Designing a minibinder against YajD

The target was the putative HNH nuclease YajD: MLKSCVYCGDIHDRKYVCDKKPNKQKVISKADKFRWTKAWQNKRKYIRDRDRHMCQVCLRELYNTQQRYNYTNIQVHHVVPLVEDFSKRLDDSNLISVCTYHHSMAERGEISREELFNIK

The starting design was an 84-residue minibinder: NRLEPFEPFFNIFASMLLNEVDEQLKGNPKLKKAKREFKRRARAAKKRLTKELKDNPGITQDQIFEKALKELEAISADVKKKAQ

Here is the predicted structure of the unmutated complex.
């Protein structure tokens, strides 16, 4: 029995599994697996403590900072992304605490990697 | 509410510094006394700075946060020094 496929538009046998059919639950990235590890959870806690639980960009009053001492919604950011160089995943120098606003700026490249590495 | 962000900030930083005291004085017979003194003085500082923030509408969040950081660091340094 042939049917029009809702994913690709081609006519398929009813038993055929279309290559275009999404399967969200079978794709777990290497980065996702890493973020589940105890090693990462311990490192994240260490970096947050190093950074005094504050956004390091806000602390230096850079990039439209509104509050210098910003301690809410702090994420630990990989300056060199996991997908680009997995070997740097636990390097202290590759990790920095930033707020949601500055995290988004870093992800978009609006704060350079060189600048993020030099924040001390 | 200007007061709302202050207490969580103070508590996080105080806890961080208390853990530092605990680690740096590990094995020191005066550790219990140092931690007790830190907690007492931190609680008093929190109460006083909270009142200062409430009573003075012109004090900014950054200003009171800076005062809290400086006081807590001074308390930490003093209790560690007294334990030596």
């Amino acid at each position: 029995m042939l049917k029009s496929c809702v994913y690709c538009g081609d006519i398929h046998d009813r038993k055929y599994v279309c290559d275009k059919k999404p399967n969200k639950q079978k794709v777990i990235s290497k980065a996702d697996k890493f973020r589940w590890t105890k090693a990462w959870q311990n490192k994240r806690k260490y970096i947050r403590d190093r950074d005094r639980h504050m956004c390091q960009v806000c602390l230096r009053e850079l990039y439209n900072t509104q509050q210098r001492y910003n301690y809410t919604n702090i994420q630990v950011h990989h300056v060199v992304p996991l997908v680009e160089d997995f070997s740097k995943r636990l390097d202290d120098s590759n990790l920095i605490s930033v707020c949601t606003y500055h995290h988004s700026m870093a992800e978009r490249g609006e704060i350079s990697r060189e600048e993020l590495f030099n924040i001390k | 509410n200007r007061l709302e962000p202050f207490e969580p900030f103070f508590n996080i930083f105080a806890s961080m510094l208390l853990n530092e005291v605990d680690e740096q004085l590990k094995g020191n017979p005066k550790l219990k006394k140092a931690k007790r003194e830190f907690k007492r003085r931190a609680r008093a500082a929190k109460k006083r700075l909270t009142k200062e923030l409430k009573d003075n509408p012109g004090i900014t969040q950054d200003q009171i946060f800076e005062k809290a950081l400086k006081e807590l660091e001074a308390i930490s340094a003093d209790v560690k020094k007294k334990a030596q």

All structures and binding changes here were predicted by computer, and none was measured in the lab.

1. Given P5F+D62E, the binder was expected to fall far short of the starting design in binding the target. Binder P5, in helix 1, had made a backbone hydrogen bond to target Y71. Binder D62, in helix 3, had rested against the target loop of Q67, R68 and Y69, hydrogen bonding to the backbone of the last two. The longer glutamate may have spoiled that fit, but the variant had no reliable pose, and either mutation could have been responsible. The starting design remained the current lead.

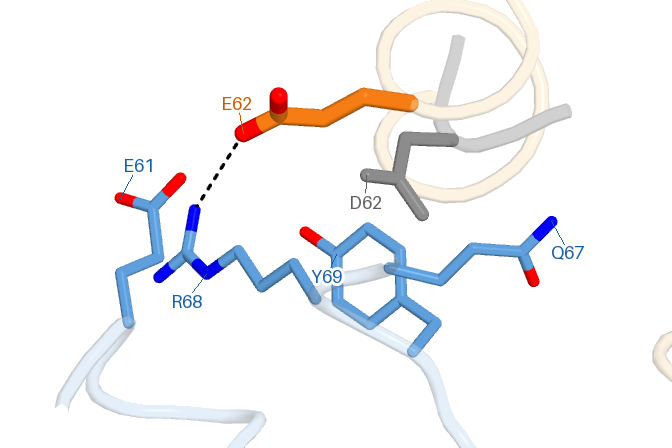
D62E beside target Q67, R68 and Y69, with the old side chain in gray, the new one in orange and target residues in blue. Only one of the repeated predictions is pictured each time, with dashes for its possible hydrogen bonds; the text goes by what most predictions agree on, which may be fewer bonds.

2. Following M16Y, predicted affinity decreased relative to the current lead. Binder M16 had lain against target R52, and with tyrosine there the binder could not be placed with confidence. A bulky, rigid ring probably fitted this spot less well than a flexible methionine.

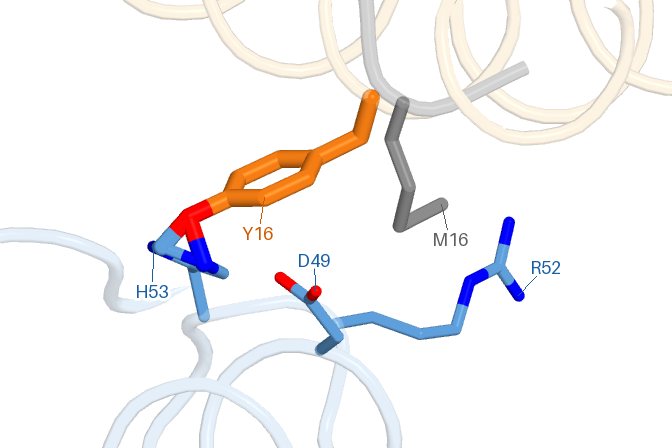
M16Y with target D49, R52 and H53.

3. With I12P in place, the binder was predicted to bind far worse than the current lead. Binder I12 had packed against target H53 and Y71, and no dependable complex emerged for the variant. Proline lacks the amide hydrogen that a helix needs, so it may have distorted helix 1 while also removing a hydrophobic contact.

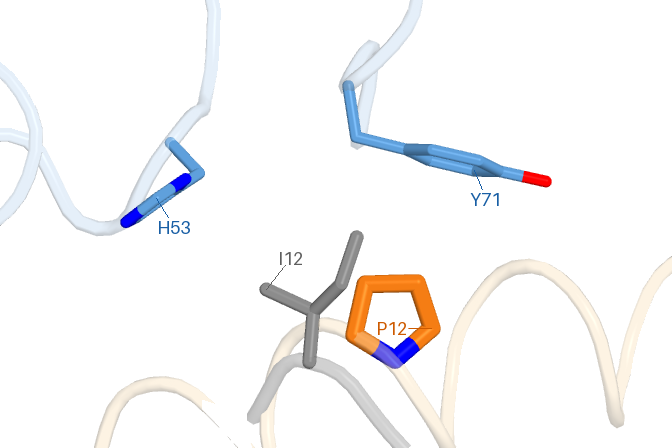
I12P next to target H53 and Y71.

4. Against the target, F13V+M16S+F65M performed far better in the predictions than the current lead, and replaced it. Binder F13 had leaned on target R52, which V13 only grazed. Binder S16 kept methionine's contact with that arginine and added target D49, while binder M65 held on to target Y69 but let go of Y71. Elsewhere, binder F9 gained target M54 and Y69, and binder L17 reached target R52, although binder D62 lost its hydrogen bonds to the target backbone and its contact with target R68. Trimming large side chains may have let the helices settle more snugly, but no single mutation could be credited.

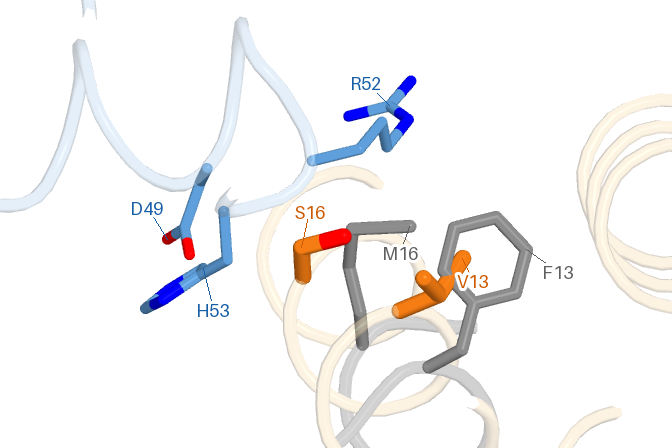
M16S and F13V with target D49, R52 and H53.

5. Swapped into the current lead, S16G+L17K+E20D severely impaired modelled binding. Binder S16, L17 and E20 had all touched target R52, the glutamate through a salt bridge, and the variant's position on the target was uncertain. Glycine may have loosened the helix, and lysine may have been repelled by the arginine, though this round could not separate those effects.

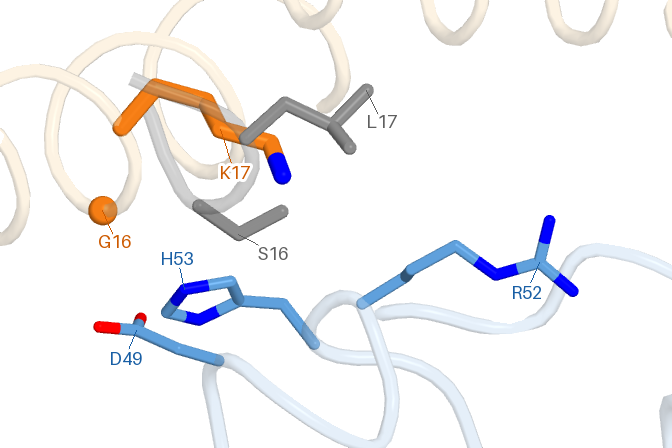
S16G and L17K near target D49, R52 and H53.

6. Given E20V, the variant was expected to surpass the current lead, and it was carried forward. Binder position 20 traded its salt bridge with target R52 for packing against target D49. Binder S16 now hydrogen bonded to that aspartate, binder E23 met target Y46, and binder E73 formed a salt bridge with target R52, as it had in the starting design. Removing a negative charge near the target's aspartate probably helped, especially since the arginine found another partner.

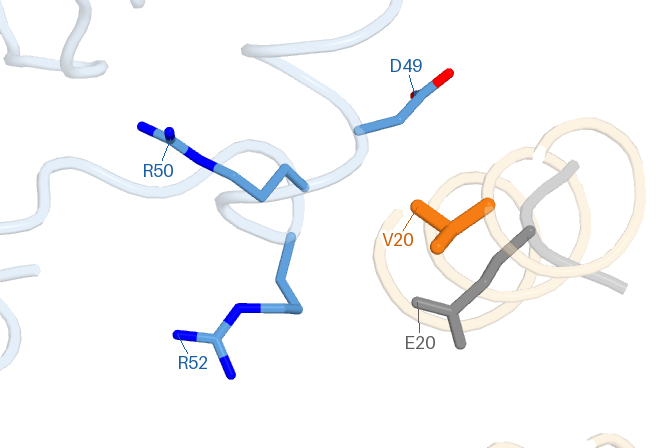
E20V with target D49, R50 and R52.

7. Computed affinity dropped steeply from that of the current lead after F9L+L17M+V20I. Binder F9 had touched target M54, Y69 and Y71, whereas L9 reached only the tyrosines. Binder M17 stayed on target R52, and binder I20 extended from target D49 to Y46 and R50, while binder E23 lost target Y46. The missing aromatic ring was a plausible cause, though it was not tested alone, and the wider reach at position 20 did not rescue the variant.

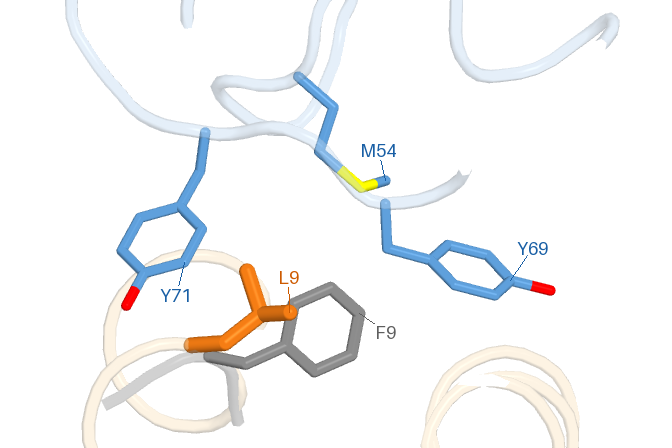
F9L among target M54, Y69 and Y71.

8. With S16E in place, the binder was expected to bind much more weakly than the current lead. Binder S16 had sat against target D49 and R52, hydrogen bonding to the aspartate, and the glutamate variant yielded no trustworthy pose. The likely explanation was that a small hydrogen bond donor had given way to a larger, negative side chain facing another negative charge.

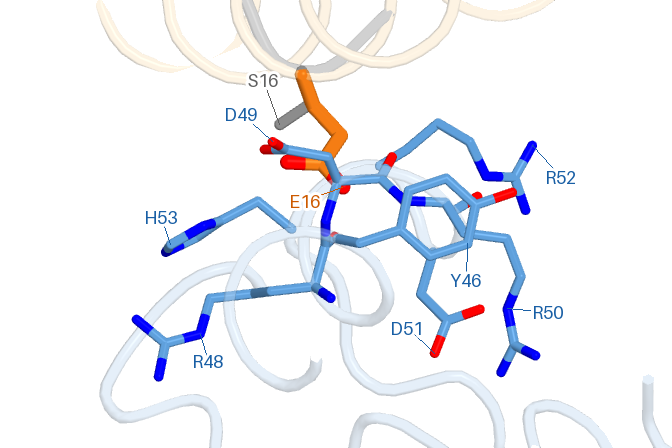
S16E laid onto the earlier design's pose, with target residues including D49, R52 and H53.

9. The F9W+V13D variant performed far worse against the target than the current lead, as modelled. Binder F9 had nestled among target M54, Y69 and Y71, and binder V13 had touched target R52. No new contacts could be assigned with confidence. Tryptophan may have been too large, or aspartate may have been costly to shield from water despite the nearby arginine.

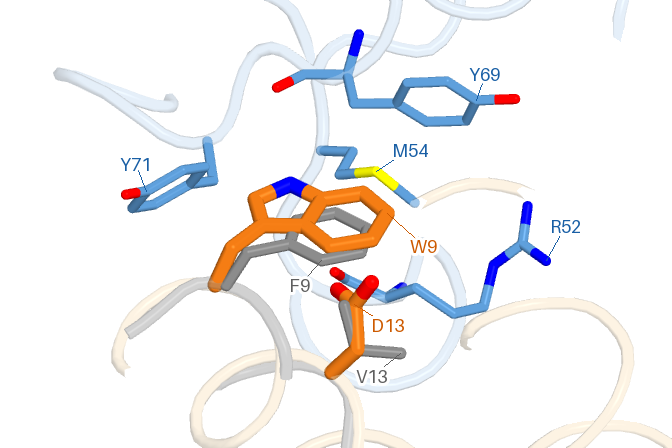
F9W and V13D overlaid on the earlier design's pose, with target R52, M54, Y69 and Y71.

10. Introduced into the current lead, E23R+D62N boosted predicted binding, and both mutations were kept. Binder R23 preserved glutamate's contact with target Y46 and added packing and a salt bridge with target D49, despite lying near the positive charge of target K45. Binder N62 stayed against target Y69 and gained a hydrogen bond to target Q67. Each mutation removed an acid and added a polar interaction, so either or both could have explained the gain.

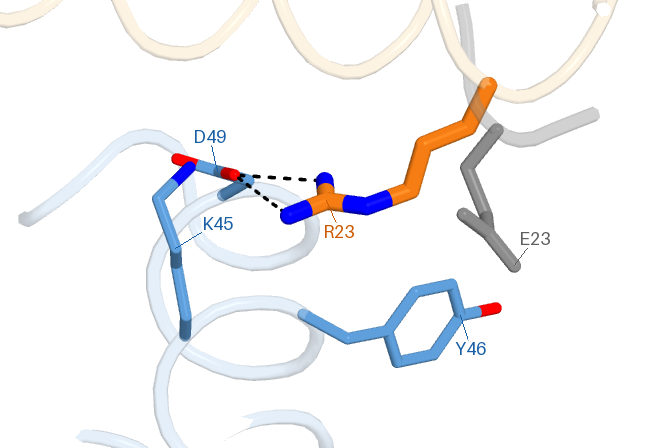
E23R with target K45, Y46 and D49.

11. Given S16D+L69G, the variant was expected to fall far below the current lead in binding. Binder S16 had hydrogen bonded to target D49, and binder L69 had covered target M54 and Y69. The variant could not be positioned reliably. As in round 8, an acid at position 16 was probably repelled by the target's aspartate, but glycine also stripped a hydrophobic side chain from helix 3 and may have destabilized it.

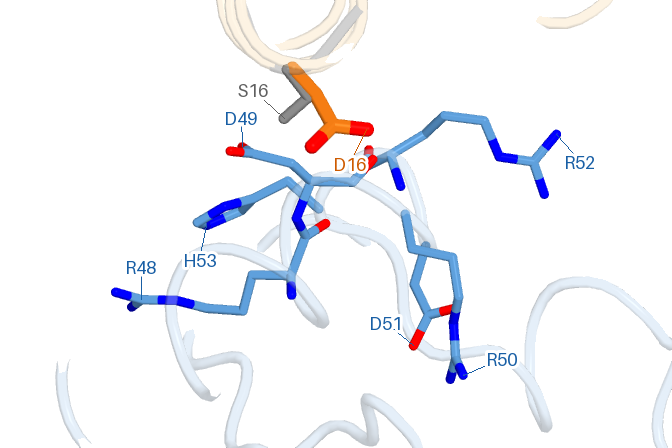
S16D placed on the earlier design's pose, with target residues including D49, R52 and H53.

12. Following I12T+E66P, modelled affinity declined compared with the current lead. Binder T12 still touched target H53 and Y71, and binder P66 still touched target Y69, as their predecessors had. However, binder N62 lost both its hydrogen bond to target Q67 and its packing against target Y69. Proline may have disturbed the preceding turn of helix 3, and threonine offered less hydrophobic surface than isoleucine.

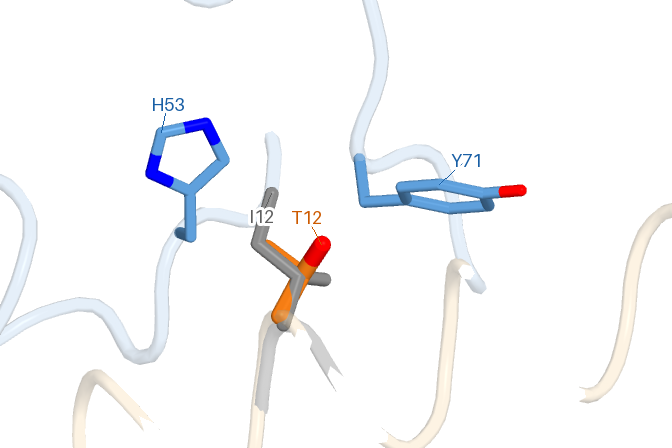
I12T beside target H53 and Y71.

13. With L17F+R23P in place, the binder was predicted to bind worse than the current lead. Binder F17 lay against target R52 as leucine had, but binder P23 made no lasting contact, giving up arginine's hold on target Y46 and D49. Binder S16 switched its hydrogen bonding from target D49 to R52, and binder E73 lost its salt bridge to that arginine. The lost salt bridges and a proline within helix 1 were both plausible causes.

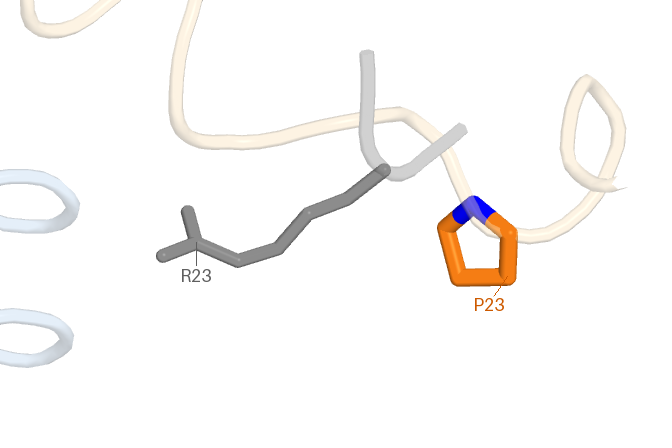
R23P with the old binder laid onto the new pose, and no target residue near enough to be drawn.

14. Against the target, F9A+L17F+E66Q was computed to perform far worse than the current lead. Binder A9 kept none of phenylalanine's contacts, and the pose shifted, with binder P5, P8 and I12 all leaving target Y71. There were gains too: binder F17 added target M54, binder Q66 hydrogen bonded to target Q67 and the backbone of target Y69, binder V20 reached target R50, and binder M65 and L69 met target Y71. These did not compensate. Together with round 7, this suggested that the ring of binder F9 anchored the start of helix 1.

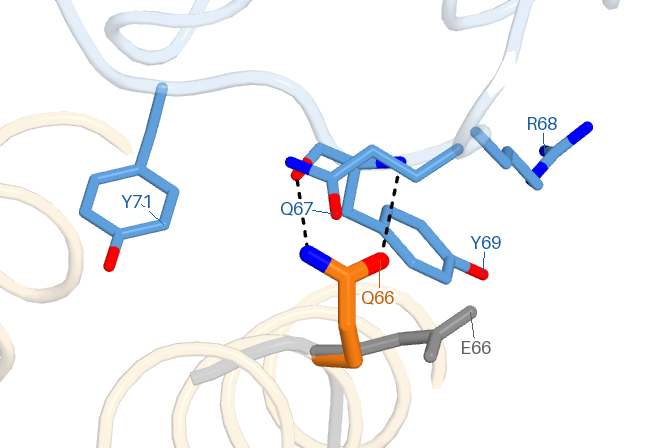
E66Q with target Q67, R68, Y69 and Y71, the old binder laid onto the new pose.

15. Swapped into the current lead, N19Y+L69R+E73Q greatly weakened predicted binding. Binder N19 had hydrogen bonded to target D49, binder L69 had packed against target M54 and Y69, and binder E73 had paired with target R52. No convincing pose remained to show which change mattered. Adding an arginine and removing an acid may have made helix 3 less welcoming to the target's arginine, while tyrosine may have been too bulky beside its aspartate.

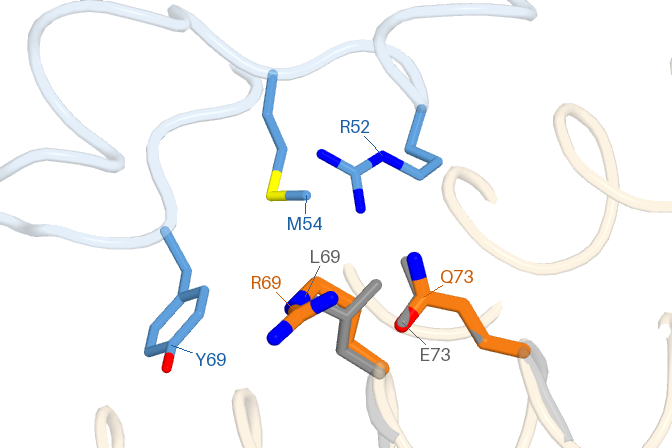
L69R and E73Q laid onto the earlier design's pose, with target R52, M54 and Y69.

16. Given S16T+V20L, the variant was expected to roughly equal the current lead in binding, and it was not adopted. Binder T16 stayed against target D49 and R52 but lacked serine's hydrogen bond. Binder L20 spread from target D49 to Y46 and R50, while binder R23 stopped packing against the aspartate. Either both mutations were mild, or their gains and losses cancelled.

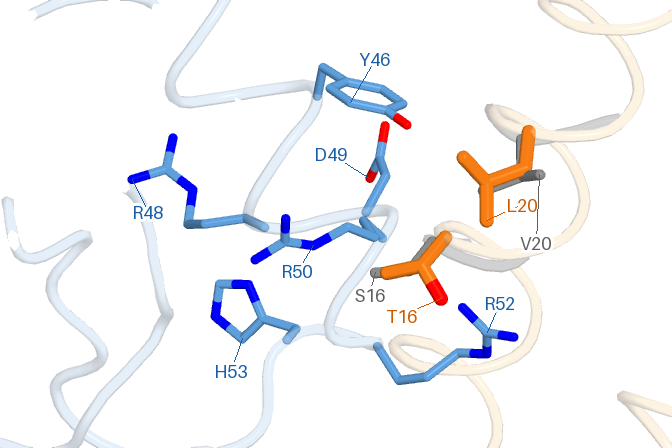
S16T and V20L with target residues including Y46, D49, R50 and R52.

The best design overall came from round 10 and carried F13V+M16S+E20V+E23R+D62N+F65M. It had a confidently modelled interface and was predicted to bind far better than the starting design.

Its sequence was: NRLEPFEPFFNIVASSLLNVVDRQLKGNPKLKKAKREFKRRARAAKKRLTKELKDNPGITQNQIMEKALKELEAISADVKKKAQ

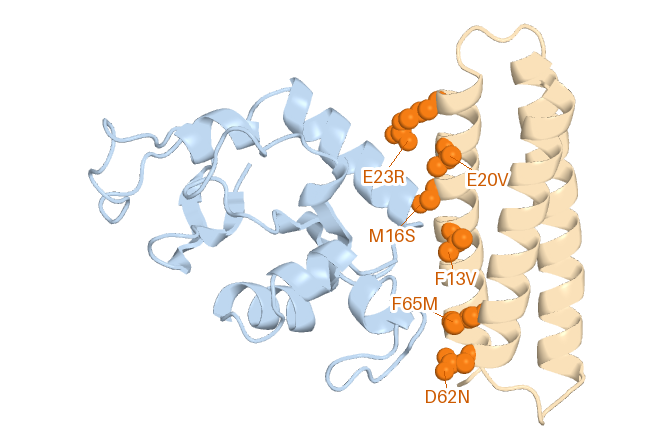
The whole final complex, with the target in pale blue, the binder in pale orange and side chains that differ from the start as orange spheres.

Against the target's loop residues H53, M54, Y69 and Y71, the predictions favored a largely hydrophobic binder face: phenylalanine at 9, isoleucine at 12, methionine at 65 and leucine at 69, with the original P5 and P8 meeting target Y71. At its edge, a neutral asparagine at binder position 62 hydrogen bonded to target Q67. Around target D49, they favored a small hydroxyl side chain at binder position 16, an aliphatic residue rather than an acid at 20, asparagine at 19 and arginine at 23. Target R52 was held by binder S16 and L17 and by a salt bridge from binder E73.

The predictions disfavored an acid or a bulky ring at binder position 16, and new prolines within the contacting helices. Every variant that replaced binder F9, L17 or L69 also lost ground, although always in company with other mutations. The preferences at positions 12, 16 and 20 had the firmest support, because only those were tested by single mutations.